The target is the ribonuclease P protein component from Bacillus velezensis.

Target sequence: MKKRNRLKKNEDFQKVFKRGTSMANRQFVLYTLDQPKQEELRVGLSVSKKIGNAVVRNRVKRLIRQAVQEEKELLKPKDFIIIARKPAGDLSFEETKKSLQHLFRKTSLYKKSSSK

Starting nanobody, numbered sequentially along the chain: QVQLVESGGGLVQAGGSLRLSCAASGFGSINLAMGWYRQAPGKQRELVAAILDGVLILYADFVKGRFTISRGNAKNTVYLQMNSLSVEDTAVYYCATKAPRRILEFAPEYWGQGTQVTVSS

Here is the predicted structure of the unmutated complex.
């Protein structure tokens, strides 16, 4: 994912925590916040150290980033924080994507169709 | 009924330490975002520290490494270890939580009654 699609500042994480909405499933917690005039989504990631060593955690981060990248054009341009819980460490890419898609639907993060 | 109970406040000399505790009850099965806020007389309530799902830790800039938020062994218990306290840290400290929900609606914010921390010079 490009730098402009990454949420990194402590202040921005605090805003999403304080003002945003949240939803969780077994593998992930998703926080989201609408920002005025935002044109592209930004994603912050946090991966539990309980998932494993740095190699495992970096794999989980890579899977999440790829899943979000594949969905990027379908998702509303909000600030997201995705927290990977311990069970996320055991997921394949397809399972990671399906678990995140579940949260995206539950939080109404998909854009409405504009072609009809 | 959701309840948050703070403890550990009191009077301490500048440079001293306190450990605040918060126990949450009445929540469902989902892990909680828990945090500490403070309010000094005549000031707005401000974030001190938060821990989201036991994984992501956030600190206000004024903390500058002096405070540590952690989770206890008991479910939905959070601590704030406060070191190198100064008079400016005098405030009522509140435990607060924002629970994730399965349904798309804002997770309610729940607050404790607060515990007084007074730092004397």
């Amino acid at each position: 994912m490009k730098k402009r699609n990454r949420l990194k500042k402590n202040e921005d994480f605090q805003k999403v925590f304080k003002r945003g909405t949240s939803m969780a499933n077994r593998q992930f917690v998703l926080y989201t916040l609408d920002q005025p005039k935002q044109e592209e989504l930004r994603v912050g990631l946090s991966v539990s150290k309980k998932i494993g060593n740095a190699v495992v955690r970096n794999r989980v981060k890579r899977l999440i980033r790829q899943a979000v990248q594949e969905e990027k054009e379908l998702l509303k341009p909000k600030d997201f924080i995705i927290i990977a819980r311990k069970p996320a460490g055991d997921l394949s890419f397809e399972e990671t994507k399906k678990s995140l898609q579940h949260l995206f639907r539950k939080t109404s993060l998909y854009k409405k169709s504009s072609s009809k | 009924q959701v309840q948050l109970v703070e403890s550990g406040g009191g009077l301490v000399q500048a440079g001293g330490s306190l450990r605040l505790s918060c126990a949450a009850s009445g929540f469902g099965s989902i892990n909680l975002a828990m945090g500490w806020y403070r309010q000094a007389p005549g000031k707005q309530r401000e974030l001190v520290a938060a821990i989201l799902d036991g994984v992501l830790i956030l600190y206000a800039d004024f903390v500058k490494g002096r405070f540590t938020i952690s989770r206890g062994n008991a479910k939905n218990t959070v601590y704030l270890q406060m070191n190198s306290l100064s008079v400016e840290d005098t405030a009522v400290y509140y435990c607060a939580t924002k629970a994730p929900r399965r349904i798309l609606e804002f997770a309610p914010e729940y607050w404790g009654q607060g515990t007084q921390v007074t730092v004397s010079s």

All structures and outcomes described here are computed predictions, and none comes from a binding experiment.

## Candidate 1: positions 52 and 55

Mutating the binder's CDR2 from L to T at position 52 and from V to W at position 55 gives a far poorer predicted binder than the starting design, which remains the baseline. In that design, L52 rests against target F17, Y31 and I83, while V55 fits against target S46, V47, S48 and I83. The candidate cannot be placed reliably, so its contacts are unknown. Threonine may supply too little nonpolar surface, or tryptophan too much bulk.

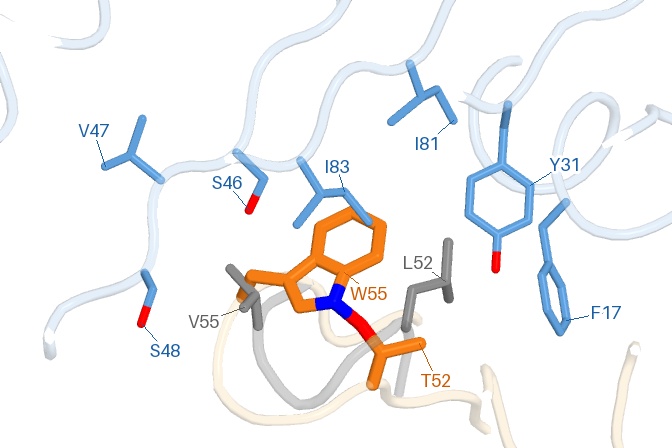
L to T at position 52 and V to W at position 55, laid onto the baseline pose near target F17, Y31, S46 and I83, with old side chains gray, new ones orange and target residues blue. Each close-up shows one of several predicted models, with close polar atoms joined by dashes; the discussion ignores those that don't recur across predictions.

## Candidate 2: positions 55 and 58

With V to N at position 55 and L to Q at position 58, the candidate is a much poorer predicted binder. Baseline V55 touches target S46 to S48 and I83, and L58 lies along a target helix at F13, Q14 and F17. No dependable pose emerges, plausibly because polar amides are costly to bury where hydrocarbon side chains sat.

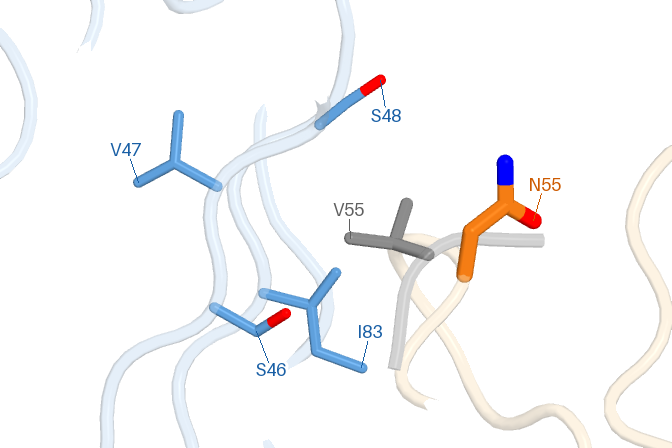
V to N at position 55, overlaid on the baseline pose beside target S46, V47, S48 and I83.

## Candidate 3: positions 56 and 100

L to W at position 56 and P to S at position 100 together make a far poorer predicted binder. Baseline L56 sits among target F13, S46 and I81, and P100 meets target A24. The new pose is uncertain, but an indole could overfill the leucine's site, and serine could loosen CDR3.

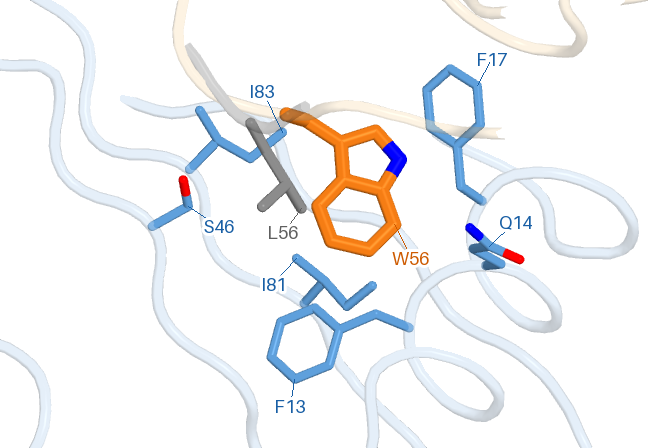
L to W at position 56, with target F13, S46, I81 and I83.

## Candidate 4: positions 31 and 33

This candidate carries N to I at position 31 and A to S at position 33, and is a much poorer predicted binder. In the baseline's CDR1, N31 only grazes target R85, whereas A33 lies against target F17. A hydroxyl may be unwelcome beside that ring, although without a trustworthy pose neither mutation can be singled out.

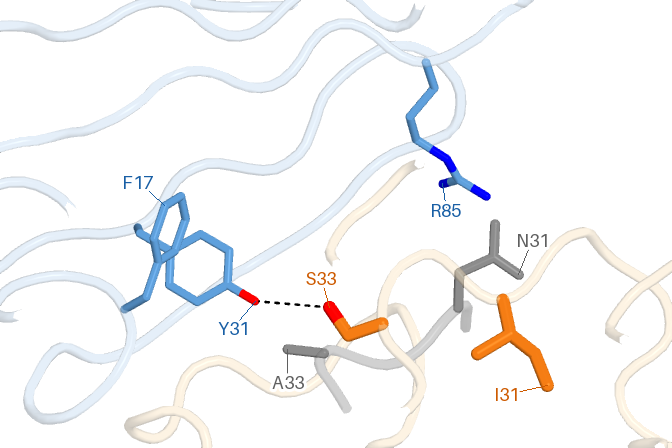
N to I at position 31 and A to S at position 33, near target F17, Y31 and R85.

## Candidate 5: positions 33 and 104

Combining A to V at position 33 with L to D at position 104 yields a far poorer predicted binder. The original residues touch target F17 and target T107 and S108, respectively, and the placement of their replacements is unresolved. Valine may crowd the ring, or aspartate may bring charge to a surface that cannot compensate for it.

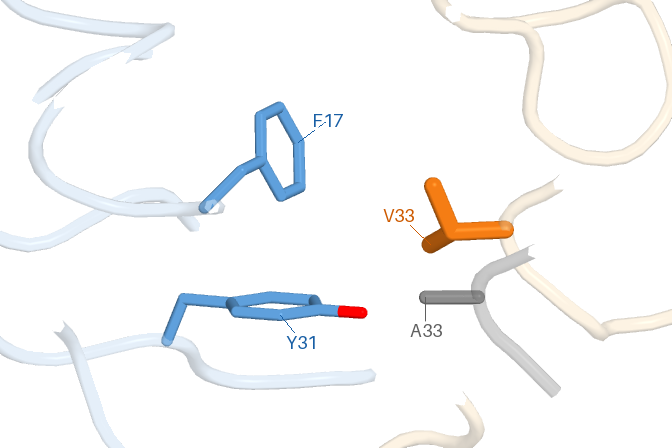
A to V at position 33, beside target F17 and Y31.

## Candidate 6: positions 33 and 56

When A to V at position 33 accompanies L to Y at position 56, the result is again a much poorer predicted binder. Both mutations enlarge side chains that face target phenylalanines, F17 for binder A33 and F13 for binder L56. Crowding is a reasonable inference, though there is no reliable pose to confirm it.

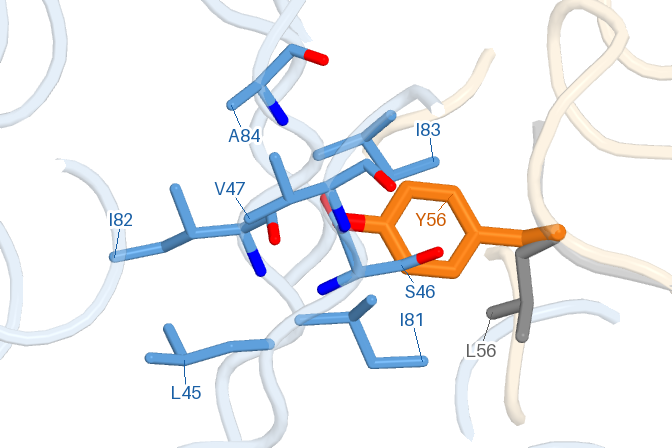
L to Y at position 56, superimposed on the baseline pose near target S46, I81 and I83.

## Candidate 7: positions 53 and 106

D to Y at position 53, paired with F to M at position 106, produces a poorer predicted binder. Baseline D53 touches target V29 and forms a salt bridge with target R85, while F106 covers target G20 and T21. The new contacts cannot be assigned with confidence, but tyrosine lacks the charge for that bridge and methionine lacks a flat aromatic face.

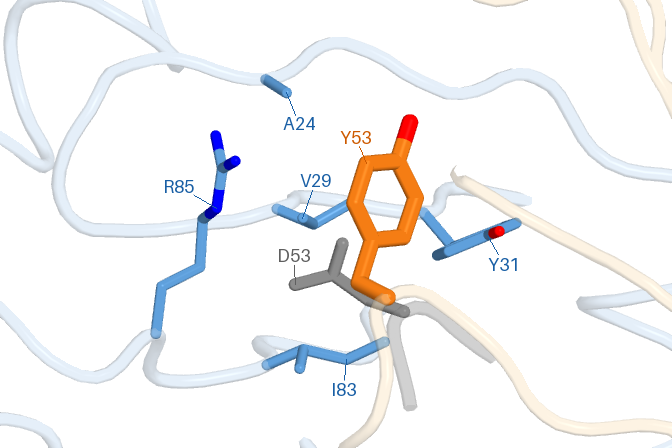
D to Y at position 53, with target V29, Y31, I83 and R85.

## Candidate 8: positions 32 and 108

With L to I at position 32 and P to K at position 108, the candidate is a far better predicted binder and becomes the baseline. Neither position keeps a steady contact with the target before or after, yet the pose shifts. Binder S29 gains a backbone hydrogen bond to target R85, and binder Y37 reaches target F17 and K18. Meanwhile, binder L52 leaves target Y31, and D53 gives up target V29 and the salt bridge. The effect is probably indirect, through loop shape, and cannot be assigned to either mutation alone.

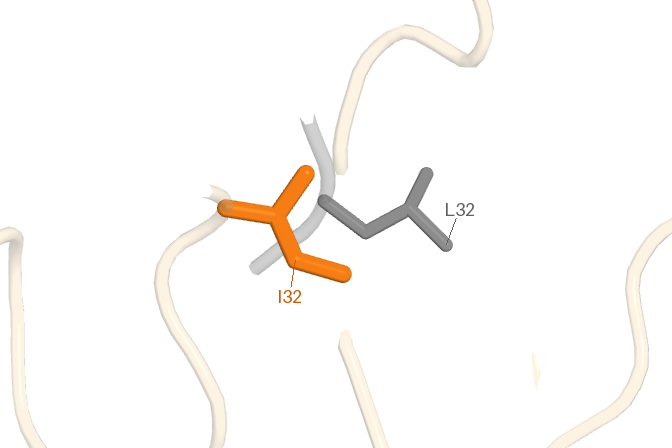
L to I at position 32, with no target residue near enough to draw.

## Candidate 9: positions 29 and 106

S to R at position 29 and F to W at position 106 give about as good a predicted binder as the baseline, which stands. Binder R29 keeps the backbone hydrogen bond to target R85 but loses serine's additional bond to it. Binder F106 touches target M23 and T107 in the shifted pose, and tryptophan retains these and adds T21, so there appears to be room for a larger ring.

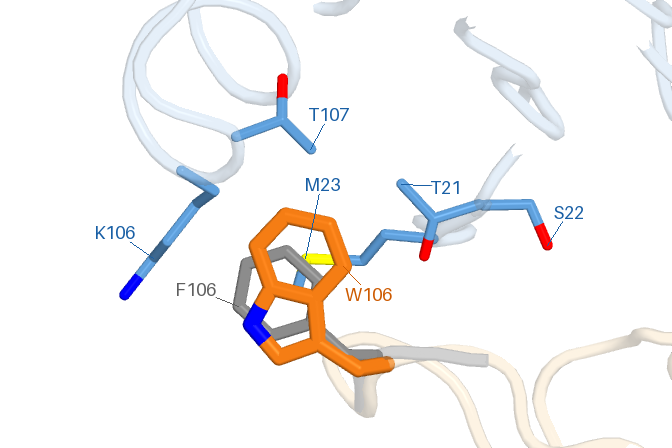
F to W at position 106, against target T21, M23 and T107.

## Candidate 10: positions 53 and 103

Mutating D to E at position 53 and I to L at position 103 leaves a comparable predicted binder, and the pair is not kept. Baseline D53 lies by target S48 and I83, whereas the longer glutamate touches V29, I83 and R85 and restores the salt bridge. Binder L103 meets target A24 and N25, as isoleucine does. Losses elsewhere, including the bond from binder S29 to target R85, may offset the gains.

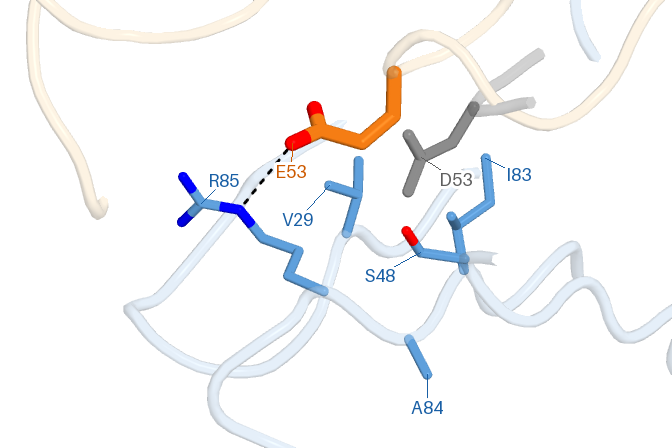
D to E at position 53, among target V29, S48, I83 and R85.

## Candidate 11: positions 31 and 103

Pairing N to I at position 31 with I to L at position 103 makes a better predicted binder, and both mutations enter the baseline. L103 extends the contact with target A24 and N25 to R26. Position 31 has no persistent contact in either form, but neighboring I32 now touches target V29 and makes a backbone hydrogen bond to target Y31. Binder L52 also regains Y31, while binder S29 and Y37 lose contacts. Each mutation has appeared earlier in a pair that brought no gain, so the benefit may depend on context.

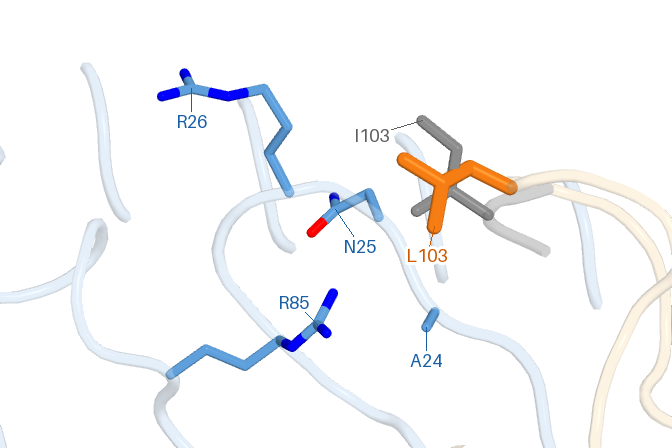
I to L at position 103, beside target A24, N25 and R26.

## Candidate 12: positions 56 and 105

The candidate with L to T at position 56 and E to D at position 105 is a poorer predicted binder. Binder L56 spans target F13, S46 and I83, whereas threonine keeps F13 and hydrogen bonds to S46 but no longer reaches I83. Either acid at position 105 merely brushes target S22 and M23. The new hydrogen bond seems not to repay the lost nonpolar contact, though binder I32 also loses its hold on the target.

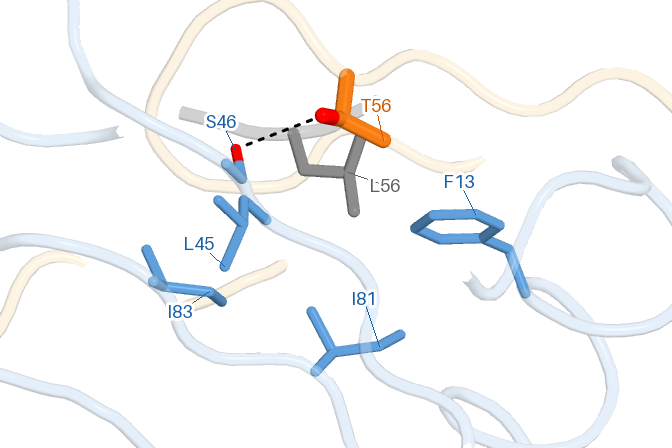
L to T at position 56, with target F13, S46 and I83.

## Candidate 13: positions 56 and 107

L to I at position 56 and A to I at position 107 result in a far poorer predicted binder. I56 retains target S46 and I83 but loses F13. I107 preserves alanine's main-chain hydrogen bond with target S22 and adds contact with M23. Elsewhere, binder I32 loses its bond to target Y31, and D53 no longer presses against target V29 and R85. Branching close to the backbone at either site may unsettle the wider fit.

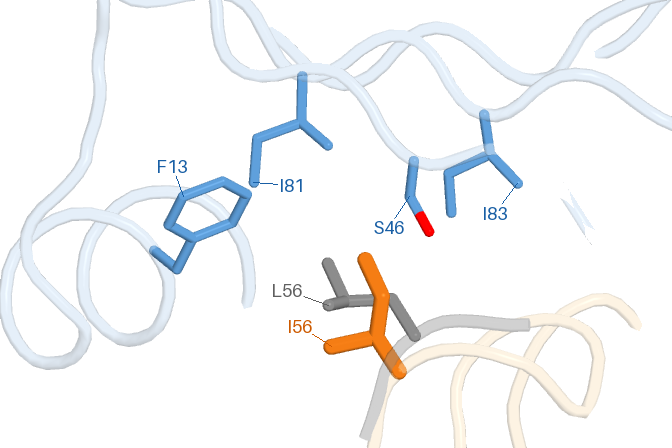
L to I at position 56, near target F13, S46, I81 and I83.

## Candidate 14: positions 56 and 106

Here L to I at position 56 comes with F to Y at position 106, giving a poorer predicted binder. Both keep their target partners, F13, S46 and I83 for the first and T21, M23 and T107 for the second, so local contacts do not explain the decline. The losses lie elsewhere, including a hydrogen bond from binder D61 to target N10.

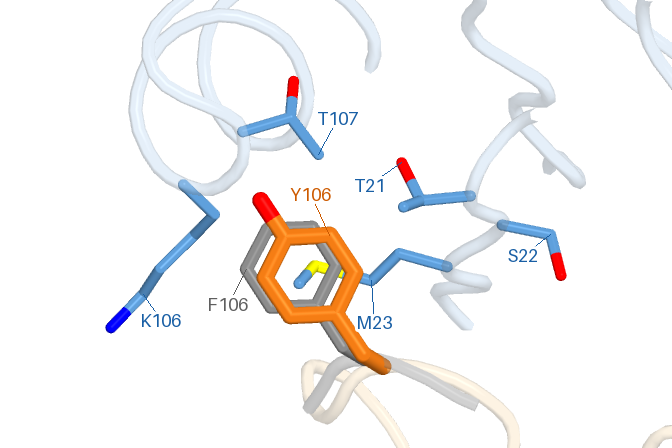
F to Y at position 106, beside target T21, M23 and T107.

## Candidate 15: positions 32 and 103

After I to L at position 32 and L to Y at position 103, the candidate is neither a clearly better nor a clearly poorer predicted binder, and the baseline holds. L32 keeps target V29 and trades the backbone bond to target Y31 for contact with S22, M23 and A24. Y103 retains target A24 to R26 and adds a hydrogen bond to R85. Touching more of the target brings no evident advantage here.

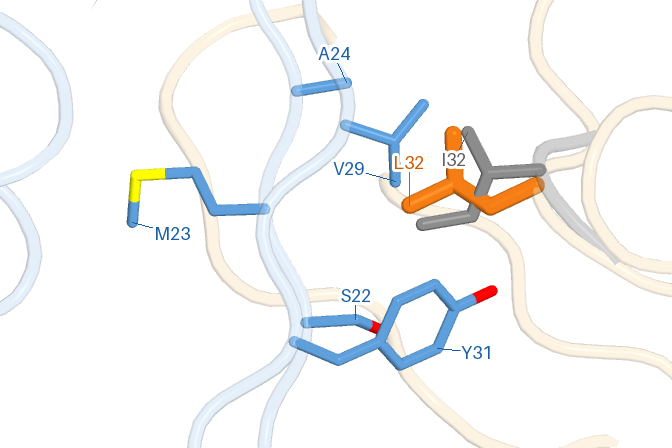
I to L at position 32, among target S22, M23, A24, V29 and Y31.

## Candidate 16: positions 52 and 106

Introducing L to P at position 52 and F to P at position 106 makes a poorer predicted binder. P52 still meets target F17 and Y31, but P106 keeps only target M23, losing T21 and T107. Proline also restricts the backbone, which may explain why binder I32 loses its hydrogen bond and D53 its close fit against target V29 and R85.

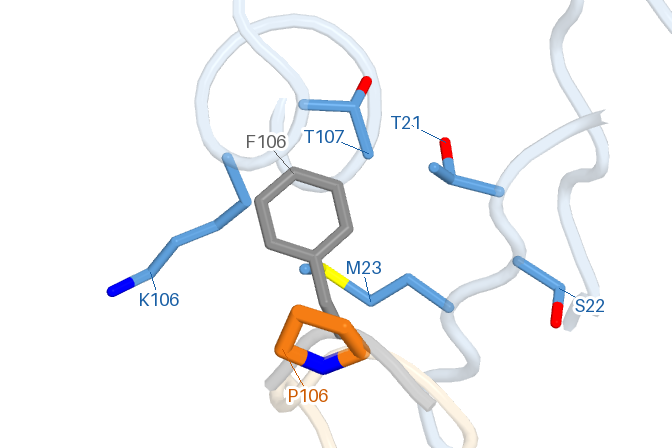
F to P at position 106, with target T21, M23 and T107.

## Candidate 17: positions 32 and 53

I to Y at position 32, together with D to I at position 53, gives a much poorer predicted binder. Y32 spreads over target S22 to A24 and V29, hydrogen bonding to the A24 backbone while the bond to target Y31 disappears. I53 touches only target I83, forfeiting V29 and the R85 salt bridge. Binder V55 also slips from target S46, V47 and S48 toward K49, suggesting that CDR2 is displaced.

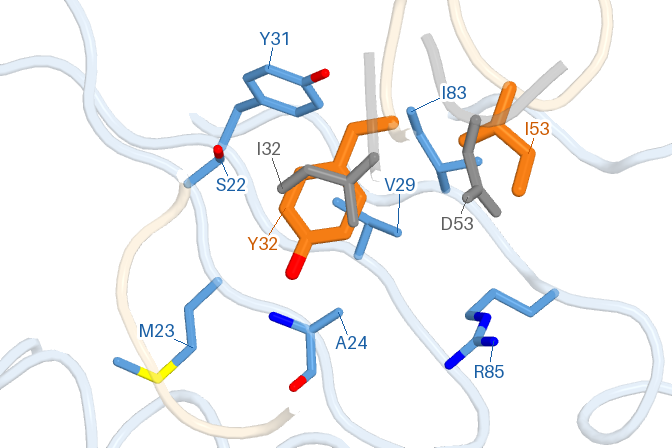
I to Y at position 32 and D to I at position 53, near target A24, V29, Y31, I83 and R85.

## The resulting design and its interface

Candidate 11 is the best overall, a far better predicted binder than the start, with a confidently modelled interface. It carries N to I at position 31, L to I at position 32, I to L at position 103 and P to K at position 108.

Final sequence: QVQLVESGGGLVQAGGSLRLSCAASGFGSIIIAMGWYRQAPGKQRELVAAILDGVLILYADFVKGRFTISRGNAKNTVYLQMNSLSVEDTAVYYCATKAPRRLLEFAKEYWGQGTQVTVSS

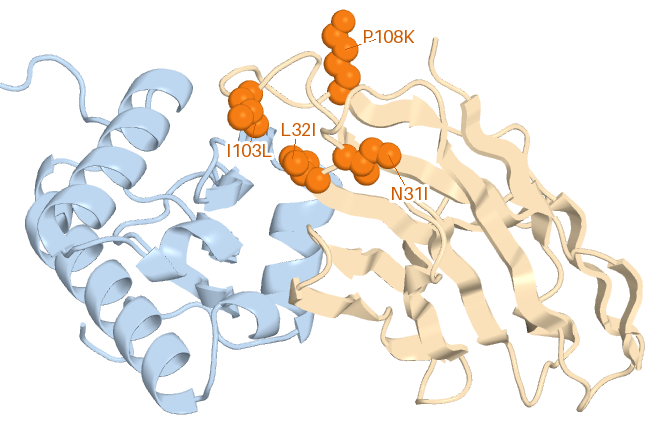
The final complex, with the target pale blue, the binder pale orange and side chains that differ from the start as orange spheres.

Because mutations come in pairs, preferences at single positions are inferences. The predictions favor a closely fitted nonpolar surface over target F13, F17, Y31 and I83: a small alanine at binder position 33, valine at 55, and leucines at 52, 56 and 58, supported by L47 and A50. Around it, binder Y59, D61 and K98 supply hydrogen bonds. An acidic residue at 53, either D or E, suits nearby target R85, although the salt bridge is not present in every favorable pose.

In CDR3, the predictions favor leucine at 103, with tyrosine tolerated, and phenylalanine or tryptophan at 106, while the backbones of binder L104 and A107 pair with target A24 and S22. They also favor the loop combination of I31, I32 and K108, even though only I32 steadily touches the target.

They disfavor candidates that put bulkier or more polar side chains into the nonpolar patch, replace L56 even with isoleucine, remove the charge at 53, or place prolines at 52 and 106.